# A helical minibinder against a mycobacterial ANTAR domain-containing protein

The site on this ANTAR domain-containing protein from Mycobacterium posed a problem of mixed chemistry. Its helices presented a broad spread of aliphatic side chains and a tryptophan, interspersed with arginine, histidine and glutamate. A binder had to cover the nonpolar surface without stranding polar groups away from water or a partner.

Target sequence: MIFAAIEHTQPAAELWTHIARRLRGQPRAEALTIAAVAYCLHGDTVRAGIAIDTALEEAHTAHAPAPRLTQLLLTALRAGIPPEQIRRVIVDSATQPGHD

Starting binder sequence: MIDPEKVKKFFKQAYENILKGYEIKKSYEEKVEENGEDEEEVEEELEEEAAALIEEFAEAMEEIEEE

Structure prediction before any mutation:
């Protein structure tokens, strides 16, 4: 349900950010990465960037590998890719045909 | 340089995890609203299920990397 998930991107981002506050180490970095994707879907690249930066710092501090998706999102944001284009890539990826 | 097909799988996995997390939260909000369950206990259950989703997410990401 792509459109249902898009309508709930802000609550989803807030959920994963809330969960991340109670975690430490690699699990926290993973939760923040999920939150960053949700913020990108919502179009809030400022909060997405904050979540990405926090996730990378947490992984570094914990001596854990940075999640690959976090690195991809950071690259896209630093390249100045417009938020609507990032959202389109995410939505297109989520609707990748394996059903048609 | 990352394989574009892997990029698509990474985002698809993240999107599915976002959706599952929201559905779990919605289910627990209904438990509080309809059943009068203790909000704090329901929140802890939500956090435990979310932690399991994070583990599934990490495993799926490693599997995609190995492809």
């Amino acid at each position: 349900m792509i459109f249902a998930a898009i309508e709930h991107t802000q609550p989803a981002a807030e959920l994963w950010t809330h969960i991340a506050r109670r975690l430490r180490g690699q699990p926290r970095a993973e939760a923040l990465t999920i939150a960053a994707v949700a913020y990108c879907l919502h179009g809030d690249t400022v909060r997405a960037g904050i979540a990405i930066d926090t996730a990378l710092e947490e992984a570094h501090t914990a001596h854990a590998p940075a999640p690959r998706l976090t690195q991809l999102l950071l690259t896209a944001l630093r390249a100045g890719i417009p938020p609507e284009q990032i959202r389109r890539v995410i939505v297109d990826s989520a609707t990748q045909p394996g059903h048609d | 340089m990352i394989d574009p097909e892997k990029v698509k799988k990474f985002f698809k996995q993240a999107y599915e995890n976002i959706l599952k997390g929201y559905e779990i939260k919605k289910s627990y909000e209904e438990k509080v609203e309809e059943n009068g369950e203790d909000e704090e206990e329901v929140e802890e259950e939500l956090e435990e299920e979310a932690a399991a989703l994070i583990e599934e997410f990490a495993e799926a990401m490693e599997e995609i990397e190995e492809e």

The 67-residue binder laid two helices across the site. The first ran from target Leu72 and Ile90, past target Val37, to target His8. The second returned from target Arg22, over target Trp16 and Glu30, to target Arg68. Target residues are labelled as such throughout, and all others belong to the binder.

All structures and outcomes here were computed predictions, which real binding may not follow. Each step was made on, and compared with, the parent sequence, meaning the best design up to that point. Only advantageous steps were carried forward.

## The second helix and its flanking charges

Step 1 put glutamine in place of Lys25 and methionine in place of Ala50, and was predicted to be advantageous. Position 25 lay against target Leu15 before and after. Ala50 had touched target Trp16 and Ile19, and the longer methionine also reached target Leu15, while Leu46 lost its contact there. Fuller coverage of this nonpolar patch may have helped, though the credit could not be divided. Both mutations entered the parent sequence.

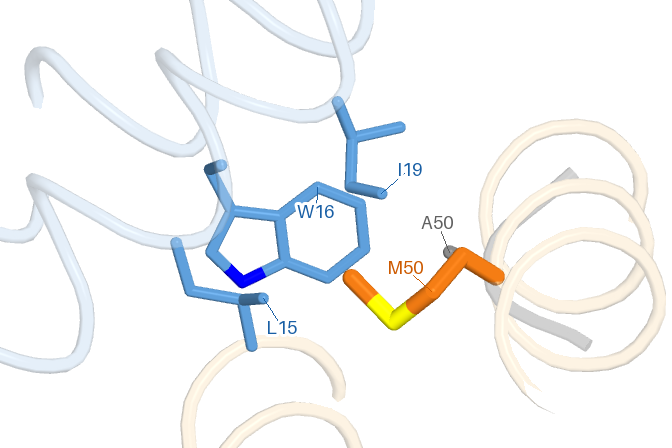
Methionine (orange) in place of Ala50 (gray), with target Leu15, Trp16 and Ile19 in blue. In every panel, a dashed line is a polar contact in that particular model; only those that persist from model to model count as bonds in the text.

Step 2, with phenylalanine in place of Lys12 and arginine in place of Glu47, was predicted to be severely damaging. Lys12 had formed a salt bridge with target Asp100, and Glu47 another with target Arg22. The variant could not be placed reliably on the target, plausibly because both pairings were removed and one arginine now faced another.

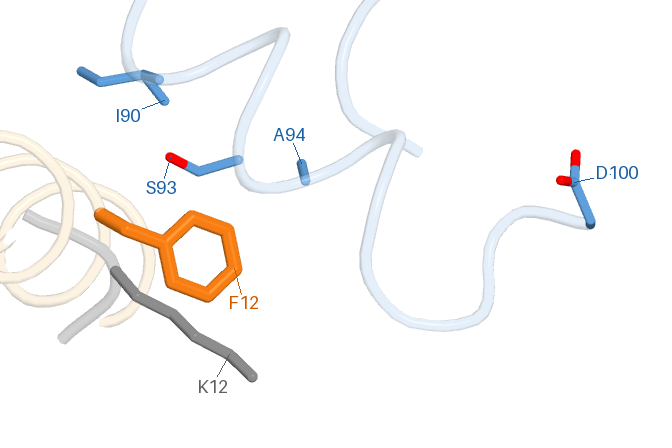
Phenylalanine in place of Lys12, near target Ser93, Ala94 and Asp100.

Heavy damage was also predicted for step 3, phenylalanine in place of Leu53 with lysine in place of Glu65. Leu53 had rested on target Trp16, while Glu65 had paired with target Arg68. No dependable arrangement emerged. The reversed charge may have repelled the arginine, or the rigid ring may have crowded the tryptophan.

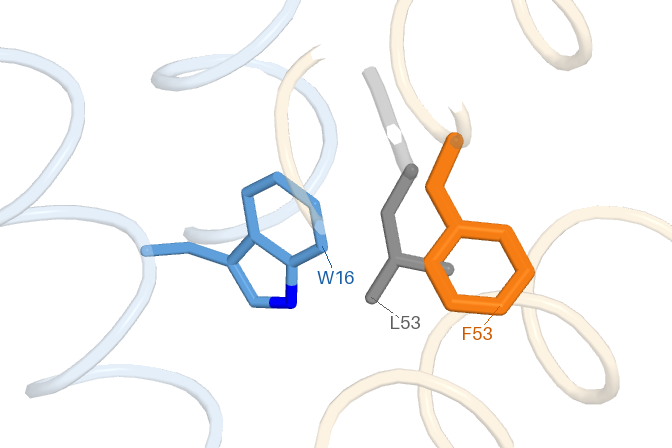
Phenylalanine in place of Leu53, beside target Trp16.

## The aromatic side chains and the nonpolar centre

Step 4 introduced tryptophan in place of Met1 and leucine in place of Phe10, a pair predicted to be damaging. Met1, in the terminal loop, had no consistent partner, whereas Phe10 had covered target Arg68 and Leu72. Leucine lacks the flat face that suits an arginine, but the variant's position was uncertain and the tryptophan may have contributed.

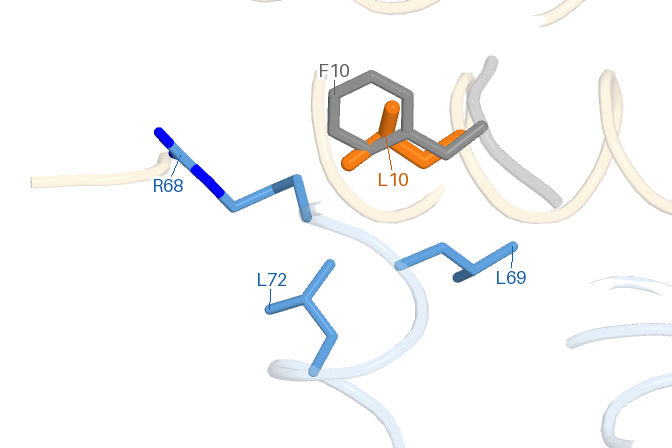
Leucine in place of Phe10, with target Arg68, Leu69 and Leu72.

Serine in place of Tyr22 and leucine in place of Phe57, in step 5, were predicted to be strongly damaging. Tyr22 had both leaned on and hydrogen-bonded to target His8, and Phe57 had covered target Glu30 and Ile34. The complex became ill-defined, probably because the smaller side chains could not span the same gaps.

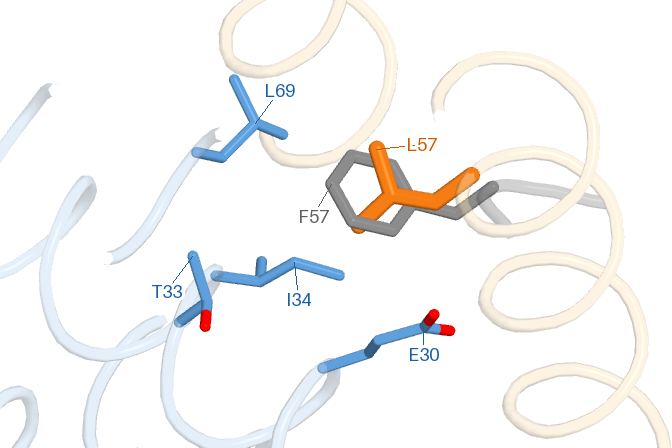
Leucine in place of Phe57, with target Glu30, Ile34 and Leu69.

Step 6 combined methionine in place of Phe10 with alanine in place of Met50 and was predicted to be tolerated, with essentially no net change. Met10 kept target Arg68 but lost target Leu72. Ala50 gave up target Leu15, which Leu46 regained, while Asn17 met target Ile34 and Ala58 left target Glu30. These exchanges may have balanced out, suggesting that neither Met50 nor a ring at position 10 was indispensable. The parent sequence stayed as it was.

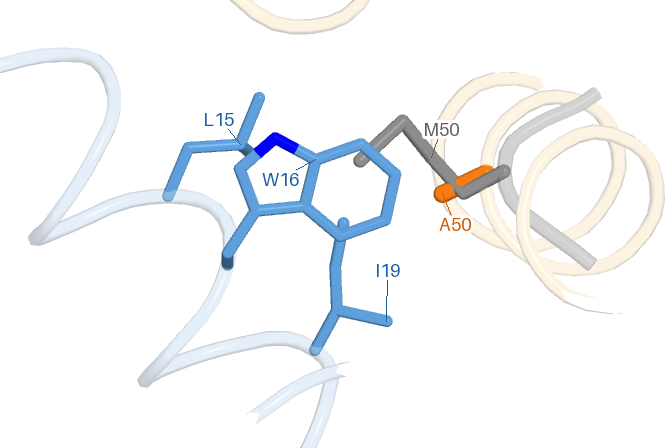
Alanine in place of Met50, with target Leu15, Trp16 and Ile19.

In step 7, lysine in place of Ile18 and glutamine in place of Met50 were predicted to be highly damaging. Ile18 had nestled against target Ile34, Val37 and Ala38, which offered nothing to offset a buried charge. That seemed the likeliest difficulty, although no trustworthy structure confirmed it and glutamine also brought polarity to the patch around target Trp16.

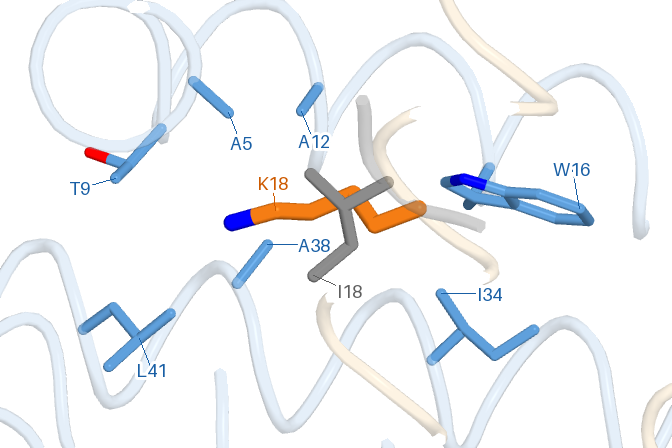
Lysine in place of Ile18, among target Trp16, Ile34, Ala38 and Leu41.

## The first helix and its neighbours

Step 8 placed glycine in place of Ala14 and glutamate in place of Leu19, and was predicted to be advantageous. Ala14 had touched target Val37, whereas glycine only grazed target Ile34 and Leu69. Leu19 had lain on target Ile2 and Ala5, whereas glutamate merely brushed target Phe3 and Ala5. Tyr15 traded target Ile2, including a backbone hydrogen bond, for target Ile90. Lys12 gained target Ser93, and Ile54 lost target Ala31. These shifts did not clearly explain the benefit, but both mutations were carried forward.

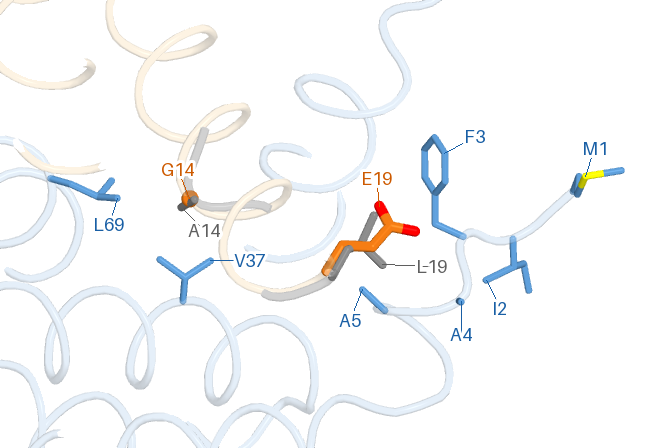
Glutamate in place of Leu19 and glycine in place of Ala14, with target Ile2, Phe3, Ala5, Val37 and Leu69.

For step 9, valine in place of Tyr15 with glutamate in place of Leu46, the predicted effect was severely damaging. Tyr15 had spanned target Phe3, Leu41, Ile90 and Ala94, while Leu46 had scarcely reached target Leu15. The binder found no clear seat, perhaps because valine was too short for that space and is a poorer helix former.

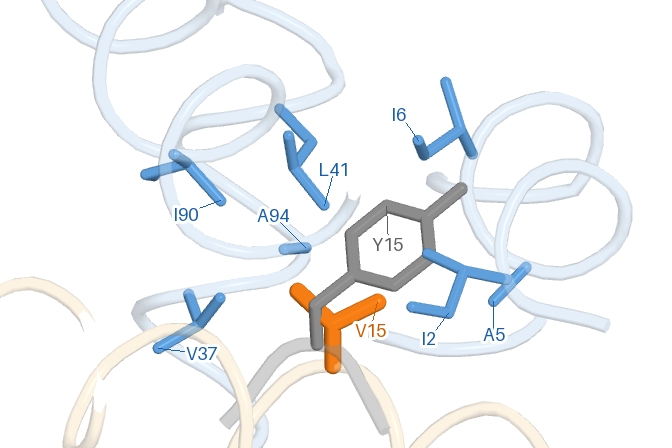
Valine in place of Tyr15, with target Leu41, Ile90 and Ala94.

Arginine in place of Lys8 and serine in place of Ala58 made up step 10, which was predicted to be advantageous. Both old side chains had been barely within reach of the target. Arg8 now lay against target Ser93 and hydrogen-bonded to its backbone, while the Ser58 hydroxyl bonded to target Glu30. Either new bond could have helped by satisfying a polar group, and both mutations joined the parent sequence.

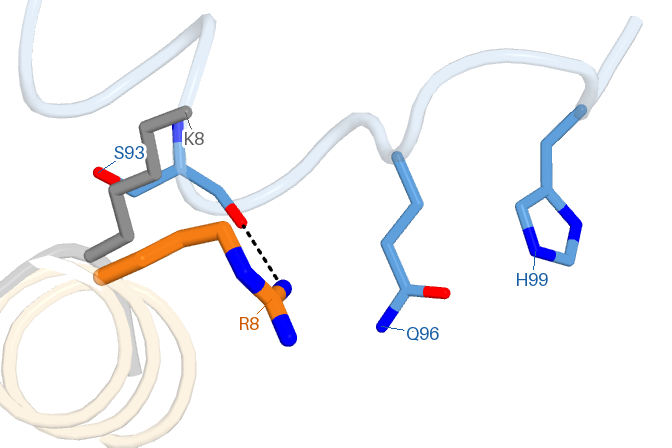
Arginine in place of Lys8, near target Ser93, Gln96 and His99.

Step 11 restored lysine in place of Arg8 and put alanine in place of Ile54, and was predicted to be very damaging. Besides removing the arginine that bonded to target Ser93, it cut back the side chain covering target Trp16 and Pro27. A cavity there was a reasonable explanation, though the geometry was too uncertain to show one.

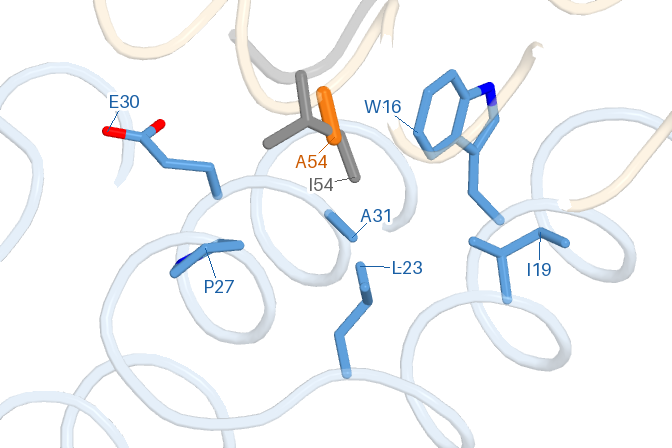
Alanine in place of Ile54, with target Trp16, Pro27 and Ala31.

With methionine in place of Phe11 and glutamate in place of Gly14, step 12 was predicted to be greatly damaging. Phe11 had occupied a cluster of target Leu69, Leu73, Val89 and Ile90, and Gly14 had sat near target Ile34 and Leu69. The new contacts could not be established. Methionine may have filled the cluster less well, and glutamate probably pressed a charge against nonpolar surface.

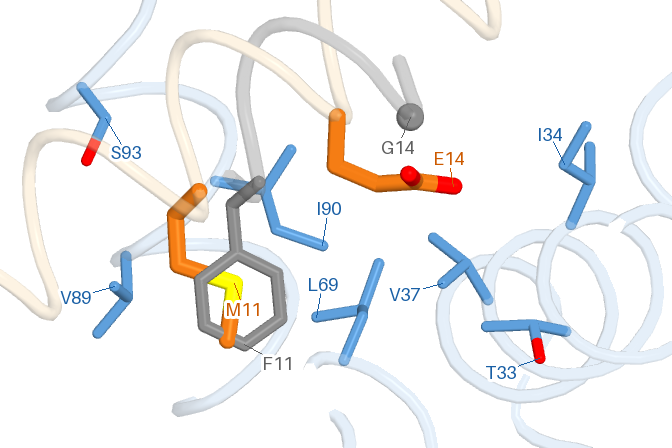
Methionine in place of Phe11 and glutamate in place of Gly14, with target Ile34, Leu69, Val89 and Ile90.

Step 13 tried leucine in place of Arg8 and tryptophan in place of Ile18, with severe damage predicted. Leucine could not supply the side-chain hydrogen bond to target Ser93. Tryptophan, though hydrophobic, was probably too bulky for the space by target Ile34, Val37 and Ala38, and the binder's placement was left unresolved.

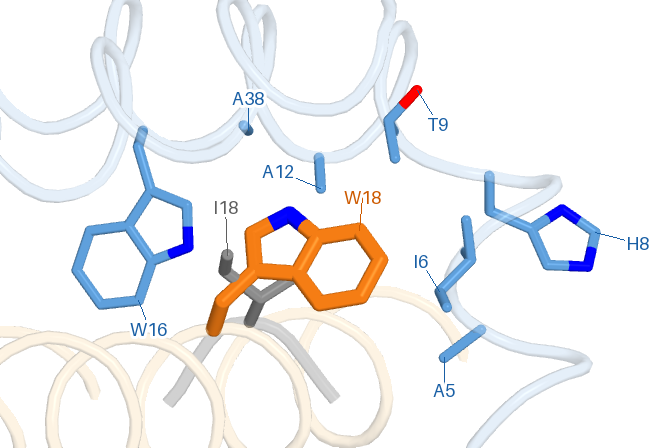
Tryptophan in place of Ile18, with target Ala5, Ala12, Trp16 and Ala38.

## The surface around target Arg22 and Glu30

Leucine in place of Glu47 and alanine in place of Ser58 were predicted to be strongly damaging in step 14. Leu47 still lay against target Arg22 and added target Ile19, and Ile54 regained target Ala31. However, the salt bridge to target Arg22 and the hydrogen bond to target Glu30 were gone. Extra nonpolar contact apparently could not make up for taking partners from these charged groups.

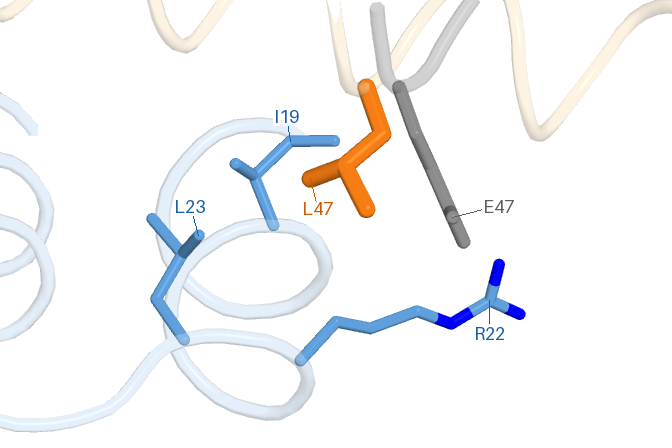
Leucine in place of Glu47, with target Ile19, Arg22 and Leu23.

Step 15 paired phenylalanine in place of Glu43 with alanine in place of Phe57, and was predicted to be highly damaging. Glu43 had hydrogen-bonded to target His18, and Phe57 had bridged target Glu30, Ile34 and Leu69. Losing either the polar link or the ring could have accounted for the poorly defined complex.

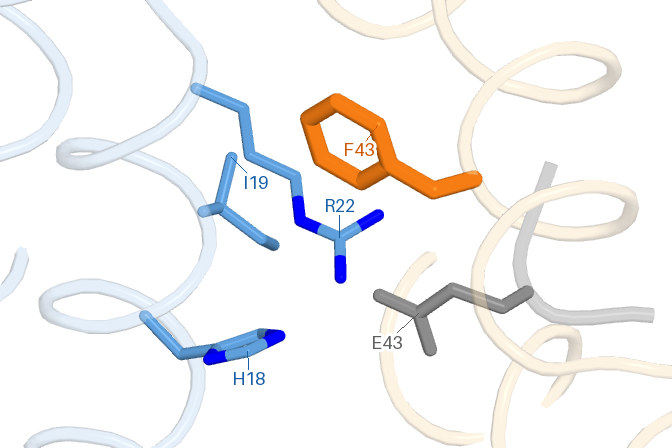
Phenylalanine in place of Glu43, with target His18, Ile19 and Arg22.

Isoleucine in place of Gln25 and tyrosine in place of Ile54 followed in step 16, predicted to be severely damaging. Gln25 had touched target Leu15, and Ile54 had fitted against target Trp16 and Pro27. With no credible structure for the variant, crowding by the long phenol ring remained only an inference.

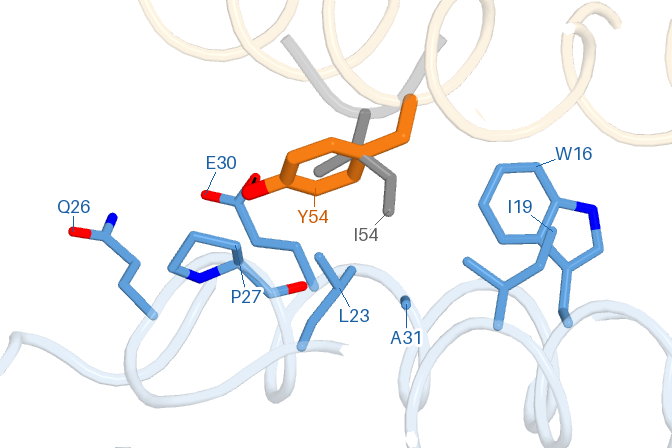
Tyrosine in place of Ile54, with target Trp16, Leu23, Pro27 and Glu30.

## The contacts at target Leu72, Ile34 and Trp16

Step 17 brought asparagine in place of Phe10 and methionine in place of Glu19, and was predicted to be very damaging. Phe10 had covered target Arg68 and Leu72, and Glu19 had touched target Ala5. The new arrangement was unclear. Since position 19 had earlier held a nonpolar residue, the short, polar asparagine seemed the likelier cause.

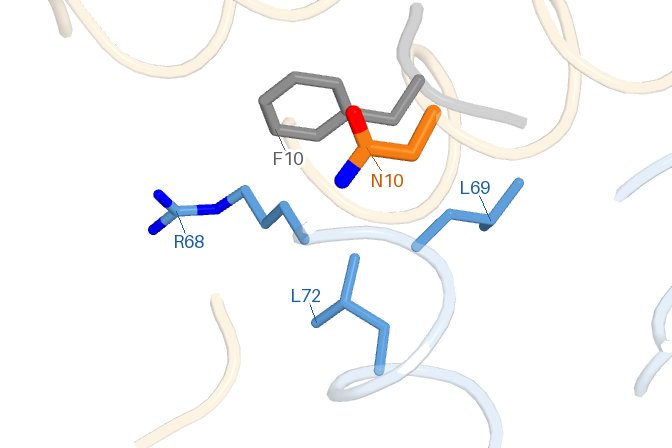
Asparagine in place of Phe10, with target Arg68, Leu69 and Leu72.

In step 18, tyrosine in place of Asn17 and valine in place of Ile18 were predicted to be advantageous. Asn17 had touched target Trp16 and Ile34. Tyr17 kept the isoleucine contact and hydrogen-bonded through its own backbone to the tryptophan. Val18 still met target Ile34, Val37 and Ala38, and Met61 gained target Leu69. The smaller valine may have let the helix settle closer, although neither mutation was tested alone. Both passed into the parent sequence.

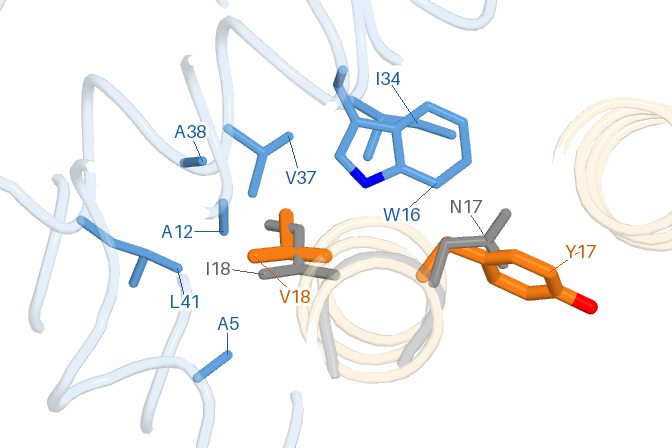
Valine in place of Ile18 and tyrosine in place of Asn17, with target Trp16, Ile34, Val37 and Ala38.

Step 19, isoleucine in place of Gln25 with phenylalanine in place of Ile54, was predicted to be severely damaging. The old contacts with target Leu15, Trp16 and Pro27 gave way to an indeterminate complex. Phenylalanine lacks tyrosine's hydroxyl, so ring bulk was a plausible problem common to this step and step 16. Both also carried Ile25, however, which could equally have been responsible.

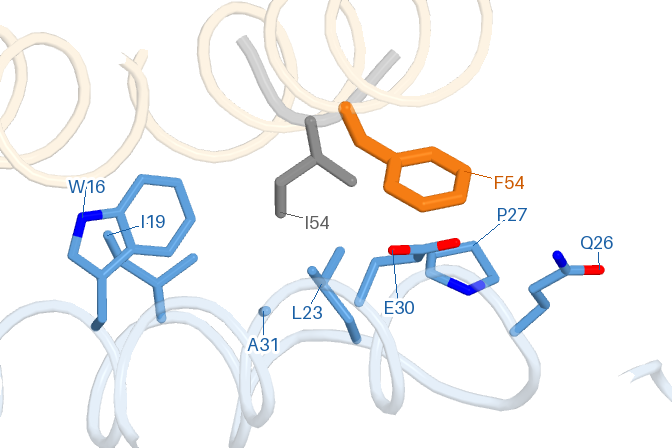
Phenylalanine in place of Ile54, with target Trp16, Leu23, Pro27 and Glu30.

## The whole interface

The best design came from step 18 and was predicted to be far better than the start. It carried Arg8, Gly14, Tyr17, Val18, Glu19, Gln25, Met50 and Ser58.

Final binder sequence: MIDPEKVRKFFKQGYEYVEKGYEIQKSYEEKVEENGEDEEEVEEELEEEMAALIEEFSEAMEEIEEE

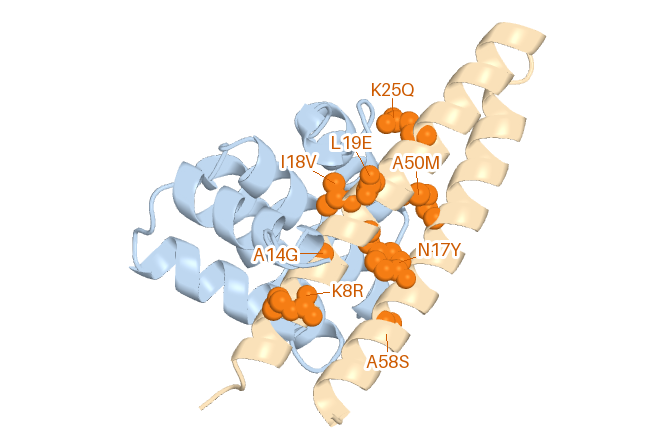
The final complex, with the target pale blue, the binder pale orange and side chains that differ from the start as orange spheres.

Because mutations came in pairs, preferences at single positions remained inferences. The predictions favored large aromatic side chains across the nonpolar surface: Phe11 by target Leu73 and Val89, Tyr15 by target Leu41 and Ile90, and Phe57 by target Ile34 and Leu69. They favored compact, branched aliphatics at position 18, against target Val37 and Ala38, and at position 54, against target Trp16 and Pro27. Glycine suited position 14 and tyrosine position 17. Position 10 accepted phenylalanine or methionine, and position 50 methionine or alanine.

Around that core, the predictions favored complementary polar partners: Glu43 and Glu47 for target Arg22, Glu65 for target Arg68, Tyr22 for target His8 and Ser58 for target Glu30. Arg8 stayed against target Ser93, although its hydrogen bond was absent from the final structure. The predictions disfavored designs that shrank the central aromatics, put a charge at position 14 or 18, placed rings at position 18 or 54, or replaced the glutamates facing the target's arginines.